The target is the small ribosomal subunit protein uS17 from the Patescibacteria group. The site lies almost entirely on its β-strands and mixes nonpolar side chains with polar and charged ones.

Target sequence: MSKVSTAATTEQPKIGGRQFNGTVVSDKNDKTIVVKVESIKQHPKYHKRYTVSRRFKVHDEKNEYHVGDKVVFVECRPLSRDKRWRVSHKI

The binder is a nanobody, and its starting sequence is: QVQLVESGGGLVQAGDSLRLSCAASGRYAVLYNMAWFRQAPGKEREFVAAINLNDGKTYYADSVRGRFTISKDNAKNTVNLRMNSLKSEDTAIYYCAAIWTIIDYGGEYADEYDYWGQGTQVTVSS

Residues are numbered sequentially along each chain, not by an antibody scheme. The site comprises target residues Gln19 to Thr23, Val37 to Gln42, Arg49, Thr51, Lys70 to Val72 and His89 to Ile91. All structures and binding effects here are computer predictions, not measurements.

Every change is in the nanobody, and each variant is built on and compared with the baseline, the best design up to that point. The first baseline is the starting design, which cannot be placed reliably on the target.

Q: What does Tyr32→Gly + Ile102→His do, in CDR1 and CDR3 respectively?

A: Neither original residue has known contacts. The pair is predicted to be tolerated, with no gain, so the baseline stays. Gly32 grazes target Asn21, while His102 rests against target Ser39 and forms a backbone-to-backbone hydrogen bond with target Ile40. That bond needs no particular side chain, so it says little for histidine.

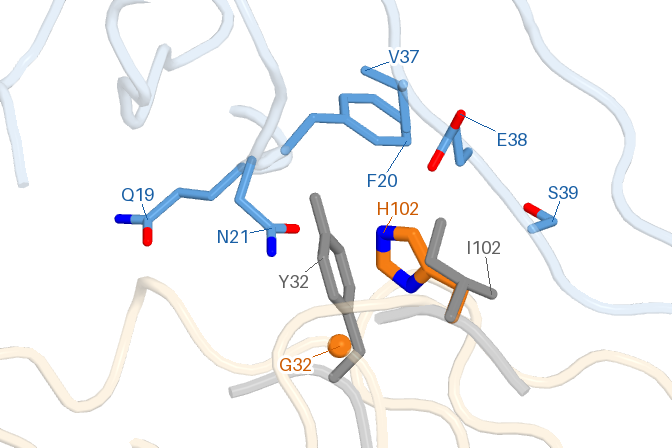
Ile102→His and Tyr32→Gly near target Asn21 and Ser39, with old side chains in gray, new ones in orange and target residues in blue. These views use one predicted model apiece and draw its polar contacts as dashes; the description keeps to bonds found in a majority of the models.

Q: How does Val30→Phe + Gly56→Met + Tyr105→Leu fare, with a change in each CDR?

A: The original residues have no established partners. Predicted affinity is lower, and the variant is dropped. Its position is uncertain too, so contacts cannot show whether the added bulk or the lost tyrosine is responsible.

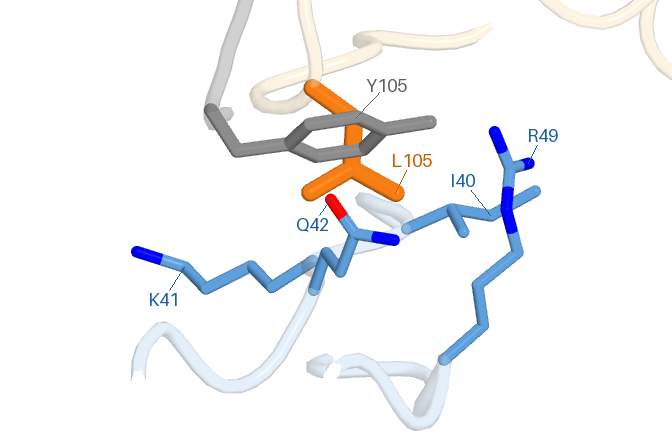
Tyr105→Leu beside target Ile40, Lys41, Gln42 and Arg49.

Q: What about Tyr32→Gly alone?

A: This removes a CDR1 ring whose contacts are unknown. Predicted binding is about the same, and no dependable pose emerges. The starting design appears to draw little from this side chain.

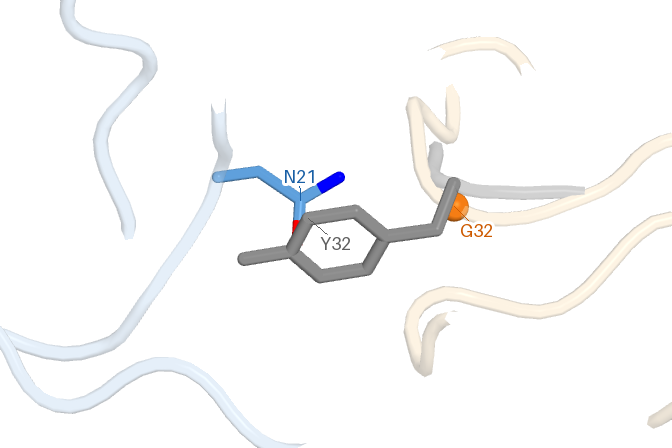
Tyr32→Gly near target Asn21, with the old binder overlaid on the new pose.

Q: What happens with Tyr32→Ser?

A: The same ring gives way to a small hydroxyl-bearing side chain. The change is predicted to be tolerated but brings no advantage. Placement stays unresolved, and the result resembles that for glycine.

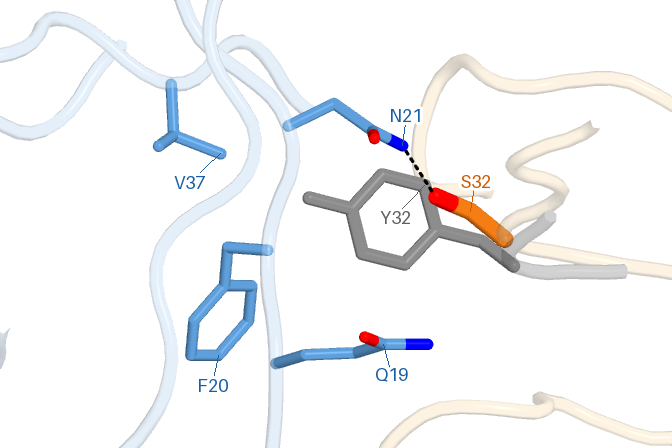
Tyr32→Ser with target Gln19, Phe20, Asn21 and Val37.

Q: What is the effect of Ala29→Tyr in CDR1?

A: Ala29 has no identified partner. Predicted affinity is essentially unchanged, and the baseline stands. With the pose still unsettled, nothing shows the larger side chain finding a useful surface.

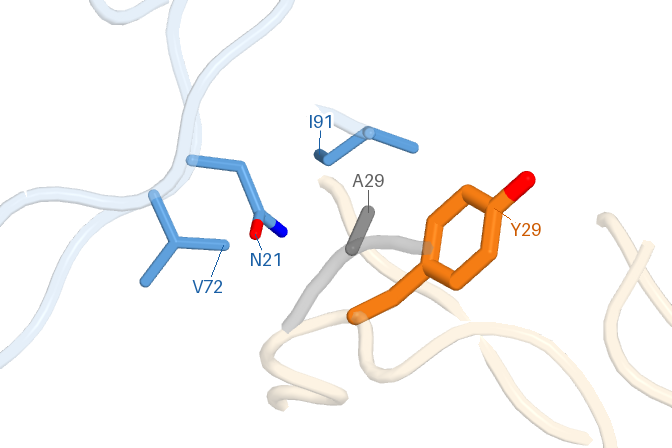
Ala29→Tyr near target Asn21, Val72 and Ile91.

Q: How does CDR1 respond to Tyr28→Asp + Tyr32→Asn?

A: What either tyrosine touches is unknown. There is no clear predicted gain or loss, and the small polar replacements cannot be located on the target. Neither ring seems essential at this stage.

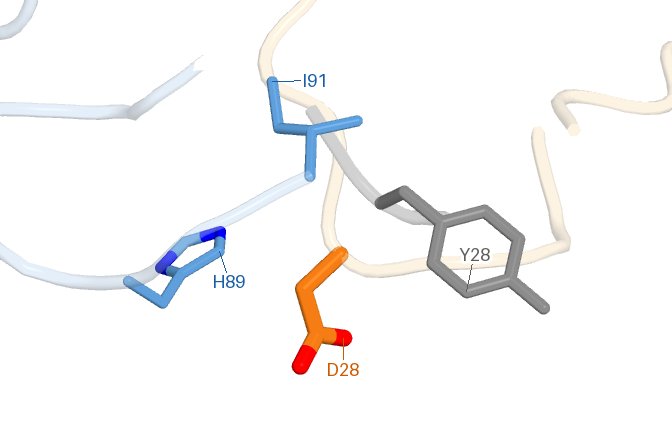
Tyr28→Asp near target His89 and Ile91.

Q: What comes of Tyr32→Gln + Asp104→Gly + Tyr105→Leu?

A: These residues, one in CDR1 and two in CDR3, have no assigned contacts. Predicted binding is weaker, and the variant, still without a trustworthy pose, is discarded. Leu105 has appeared in two losing combinations, which makes it a suspect, but it is never tested alone.

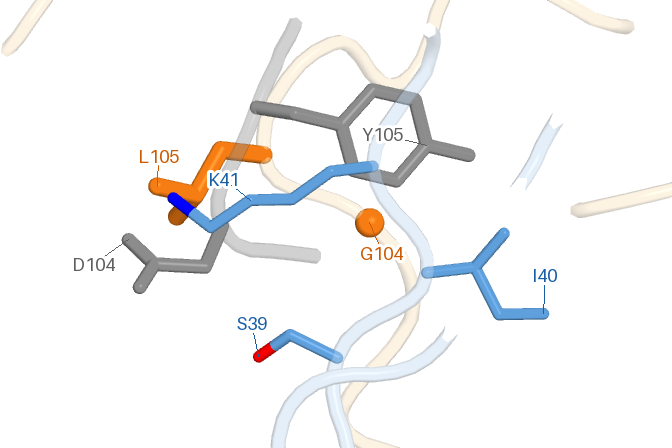
Tyr105→Leu and Asp104→Gly near target Ser39, Ile40 and Lys41, with the old binder overlaid on the new pose.

Q: How does Tyr28→Asn + Tyr32→Phe compare?

A: The changes again fall on the CDR1 tyrosines, whose partners are undefined. Predicted affinity stays roughly level, so neither is kept. Asn28 just brushes target His89 and Phe32 makes no lasting contact, probably too little to matter.

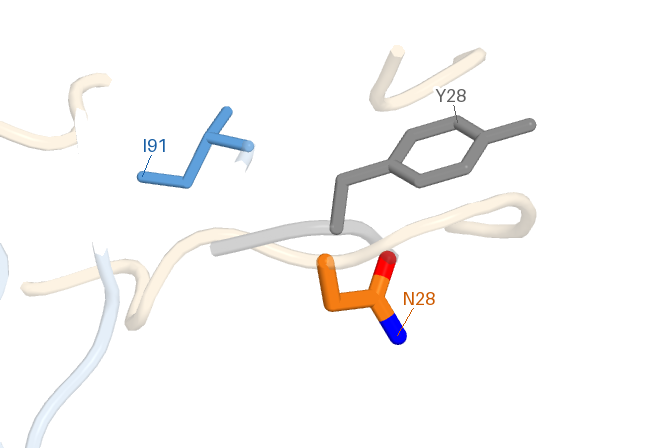
Tyr28→Asn near target Ile91.

Q: What does Val30→Asp do?

A: This puts a charge in place of a nonpolar CDR1 residue whose contacts are unknown. It is predicted to be damaging and is not kept. No reliable pose explains the loss, but a carboxylate would be costly to bury against nonpolar target residues such as Phe20 and Val72.

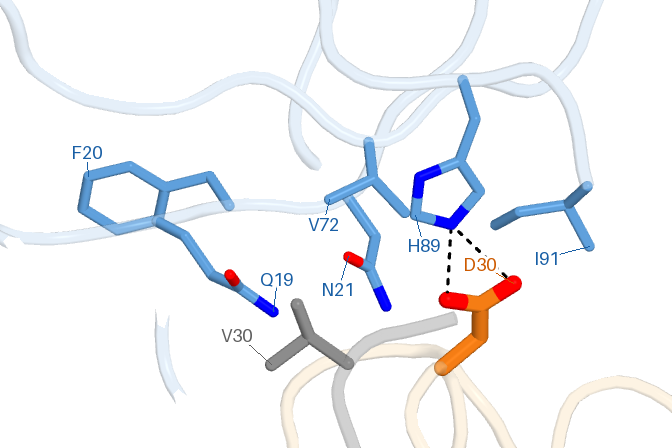
Val30→Asp among target Gln19, Phe20, Asn21, Val72 and Ile91.

Q: What is predicted for Tyr32→Asn + Ile102→Tyr?

A: Neither the CDR1 tyrosine nor the CDR3 isoleucine has a defined footing. Predicted binding is comparable to the baseline's, which remains in place. The pose is ambiguous, and tyrosine at 102, like histidine, shows no benefit when paired with a change at 32.

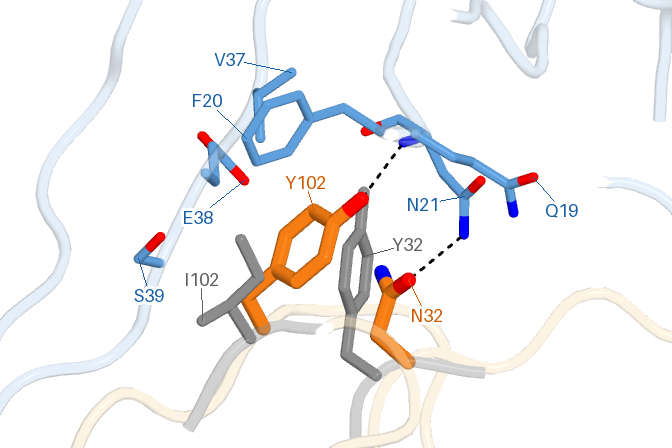
Ile102→Tyr and Tyr32→Asn with target Phe20, Asn21, Glu38 and Ser39.

Q: How does Asn54→Arg + Asp104→Gly + Tyr109→Lys turn out?

A: The changes add net positive charge across CDR2 and CDR3, at positions with no known partners. The result is a predicted loss, and the variant is set aside. It cannot be placed reliably, though repulsion from target Lys41 and Arg49 is one possible cause.

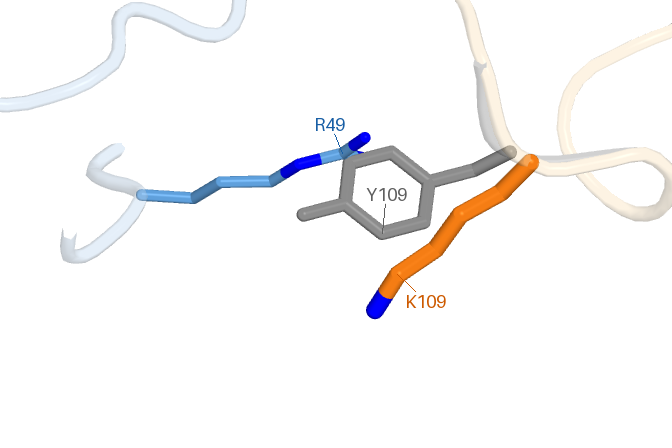
Tyr109→Lys near target Arg49, with the old binder overlaid on the new pose.

Q: What follows from Ala29→Val + Glu108→Tyr?

A: Neither the CDR1 alanine nor the CDR3 glutamate has established contacts. Predicted affinity is higher, and this variant becomes the baseline, now with a defined pose. Val29 lies against target Ile91, while Tyr108 only skims target Gln42. A compact nonpolar side chain may suit Ile91 in a way that tyrosine at 29 does not, but the two changes share the credit.

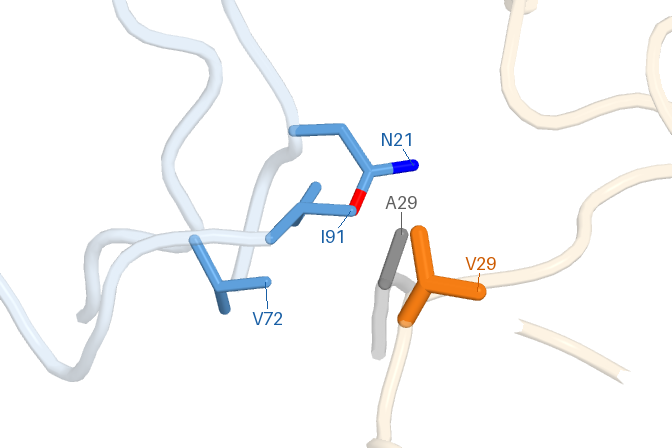
Ala29→Val with target Asn21, Val72 and Ile91.

Q: What does Trp100→Glu + Glu112→Gln do in CDR3?

A: Trp100 covers target Asn21, Gly22, Lys70 and Ile91, and its backbone hydrogen-bonds to Asn21. Glu112 leans on target Arg49 and forms a salt bridge with it. The pair is predicted to be tolerated, without displacing the baseline.

Glu100 retains only the backbone bond, and Gln112 hardly reaches Arg49. The pose shifts: binder Tyr109 leaves Arg49, binder Val2 and Ala24 meet target Pro13, and binder Tyr28 meets target Thr10. These new contacts may offset the losses.

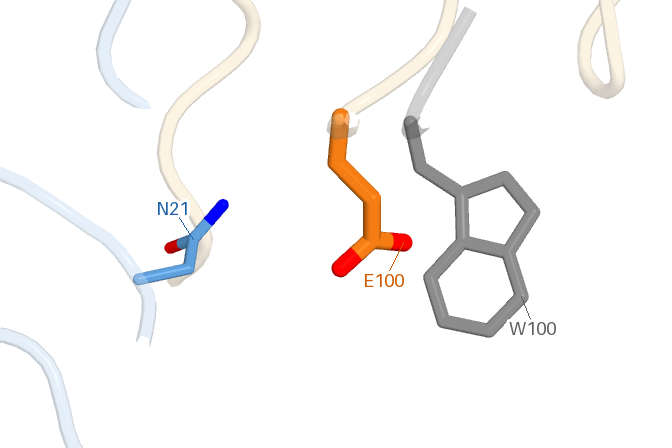
Trp100→Glu beside target Asn21, with the old binder overlaid on the new pose.

Q: What about Asp111→Tyr, also in CDR3?

A: Asp111 forms a salt bridge with target Arg49. Predicted affinity is little changed, and the aspartate stays. Tyr111 finds no stable partner, and the pose moves.

Binder Val30 gains target Phe20, and binder Asp104 trades its salt bridge with target Lys41 for a hydrogen bond to the backbone of target Gln42. Binder Trp100 and Tyr109 lose touch with target Gly22 and Arg49 respectively. The Asp111 bridge appears dispensable when the interface can rearrange.

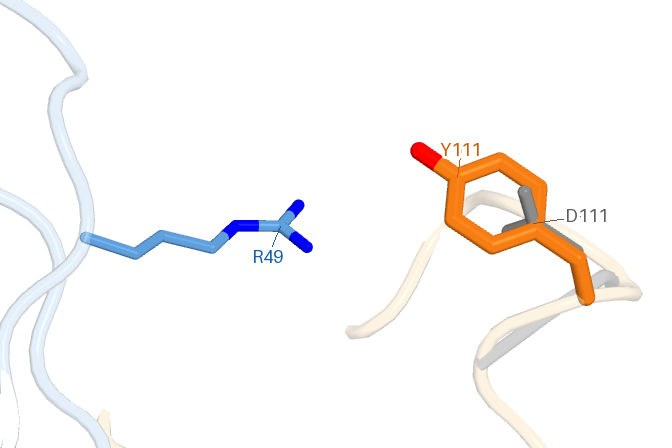
Asp111→Tyr near target Arg49, with the old binder overlaid on the new pose.

Q: What is the effect of Thr101→Arg?

A: In CDR3, Thr101 sits against target Glu38, Ser39 and Ile40. The change gives a large predicted gain and is carried into the new baseline.

Arg101 keeps contact with Glu38 and Ile40, while binder Asp104 loses its backbone bond with Ile40 and its packing and salt bridge with target Lys41. These contacts do not explain the gain. A long, positive side chain may complement the acidic Glu38, although no salt bridge is seen.

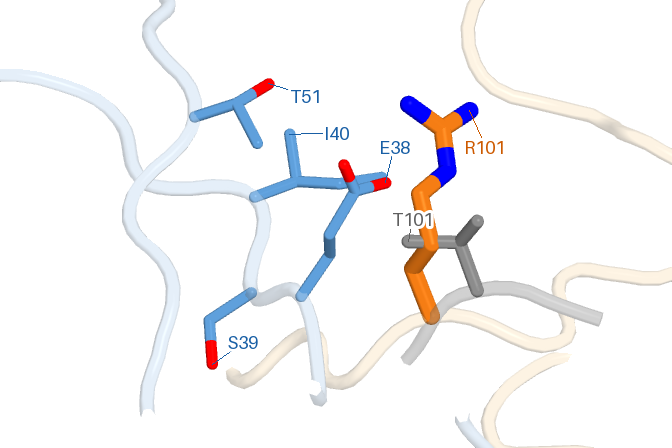
Thr101→Arg with target Glu38, Ser39, Ile40 and Thr51.

Q: How does Arg101→Gly + Ile103→Asn fare?

A: In CDR3, Arg101 lies along target Glu38 and Ile40, and Ile103 lightly touches Ile40. Predicted binding is much weaker, so both original residues stay. The variant no longer has a dependable pose. Losing arginine is the likely cause, given its effect alone, though Asn103 may contribute.

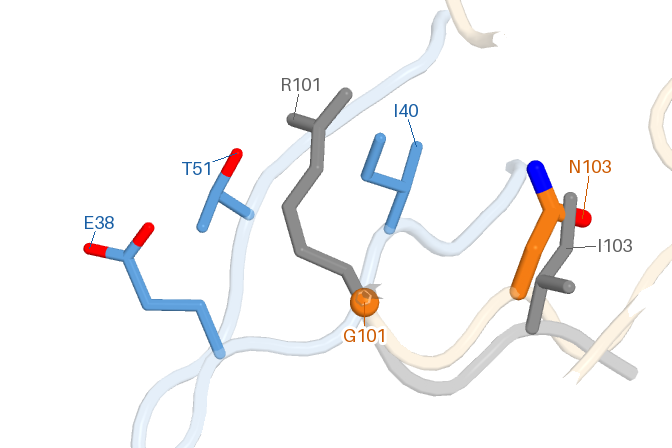
Arg101→Gly and Ile103→Asn near target Glu38, Ile40 and Thr51.

Q: What happens with Tyr28→Thr + Thr58→Pro + Asp104→Val?

A: In CDR1, Tyr28 contacts target Gln19 and His89, hydrogen-bonding to the first and, through its backbone, to the second. Thr58 in CDR2 has no steady partner, and Asp104 in CDR3 grazes target Lys41. The combination is predicted to be damaging and is dropped.

Thr28 keeps only the backbone bond, and Pro58 stays clear of the target. Val104 pairs backbones with target Ile40 and rests on Lys41. Lost tyrosine contacts, or proline distorting the nanobody, may outweigh those additions.

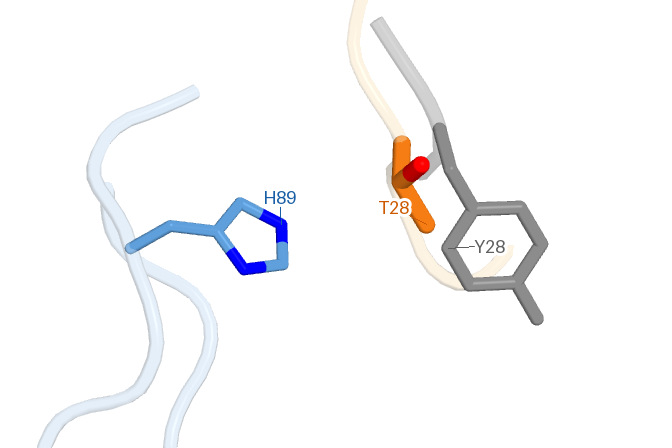
Tyr28→Thr beside target His89, with the old binder overlaid on the new pose.

Q: What happens with Asp55→Asn + Ile99→Pro + Asp104→Val?

A: Asp55 in CDR2 makes no lasting contact, while in CDR3 Ile99 brushes target Ile40 and Asp104 brushes target Lys41. Predicted affinity is much higher, and all three changes are kept.

Asn55 remains off the interface, and Pro99 skims target Asn21. Val104 pairs backbones with Ile40 and nestles against Ile40 and Lys41. Binder Val30 gains target Phe20 and Val72, and binder Tyr32 also reaches Phe20. Binder Tyr28 loses its packing with target Gln19, and Tyr105 leaves Ile40 and Lys41.

Valine favors strand geometry, and proline may stiffen CDR3. Since Val104 also appears in the preceding loss, its companions evidently matter, and no single change can be credited.

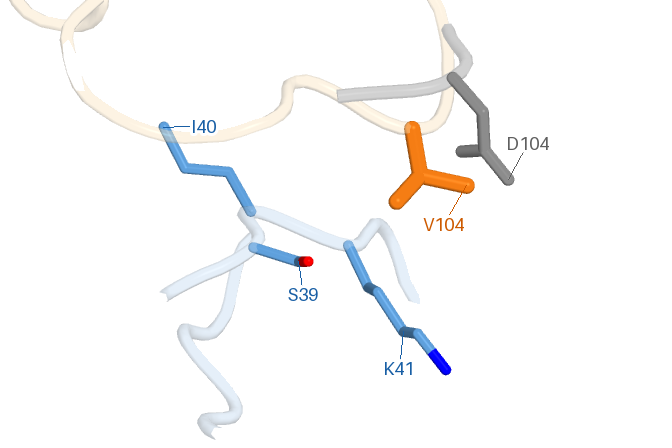
Asp104→Val with target Ser39, Ile40 and Lys41.

This last variant is the best overall, with a confidently modelled interface and much stronger predicted binding than the start. It carries Ala29→Val + Asp55→Asn + Ile99→Pro + Thr101→Arg + Asp104→Val + Glu108→Tyr.

Final sequence: QVQLVESGGGLVQAGDSLRLSCAASGRYVVLYNMAWFRQAPGKEREFVAAINLNNGKTYYADSVRGRFTISKDNAKNTVNLRMNSLKSEDTAIYYCAAPWRIIVYGGYYADEYDYWGQGTQVTVSS

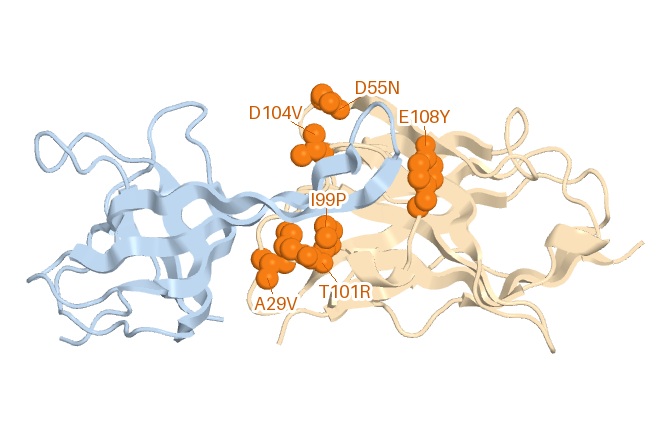
The final complex, with the target in pale blue, the binder in pale orange and side chains that differ from the start as orange spheres.

The predictions favor a CDR3 that runs along target Glu38 to Lys41, with binder Ile102 and Val104 pairing backbones with that strand and adding branched, nonpolar packing. The clearest side-chain preference is binder Arg101, which in the final model contacts target Glu38 and Ile40 and hydrogen-bonds to target Thr51.

In CDR1, they favor compact nonpolar residues: Val29 against target Ile91, and Val30 against target Phe20 and Val72. Binder Arg27 and Tyr28 add hydrogen bonds around target Gln19, His89 and Lys90. Binder Tyr32 lies on target Phe20 and Asn21, though it is readily replaced in the starting design. In CDR3, Trp100 covers target Asn21, Gly22, Lys70 and Ile91, and Asp111 and Glu112 pair with target Arg49, but these too prove replaceable in an earlier baseline when the pose shifts.

The predictions argue against aspartate at binder position 30 and against stripping the side chain from position 101. Leu105 and Gly104 also merit caution, though their predicted losses come only in combination with other changes.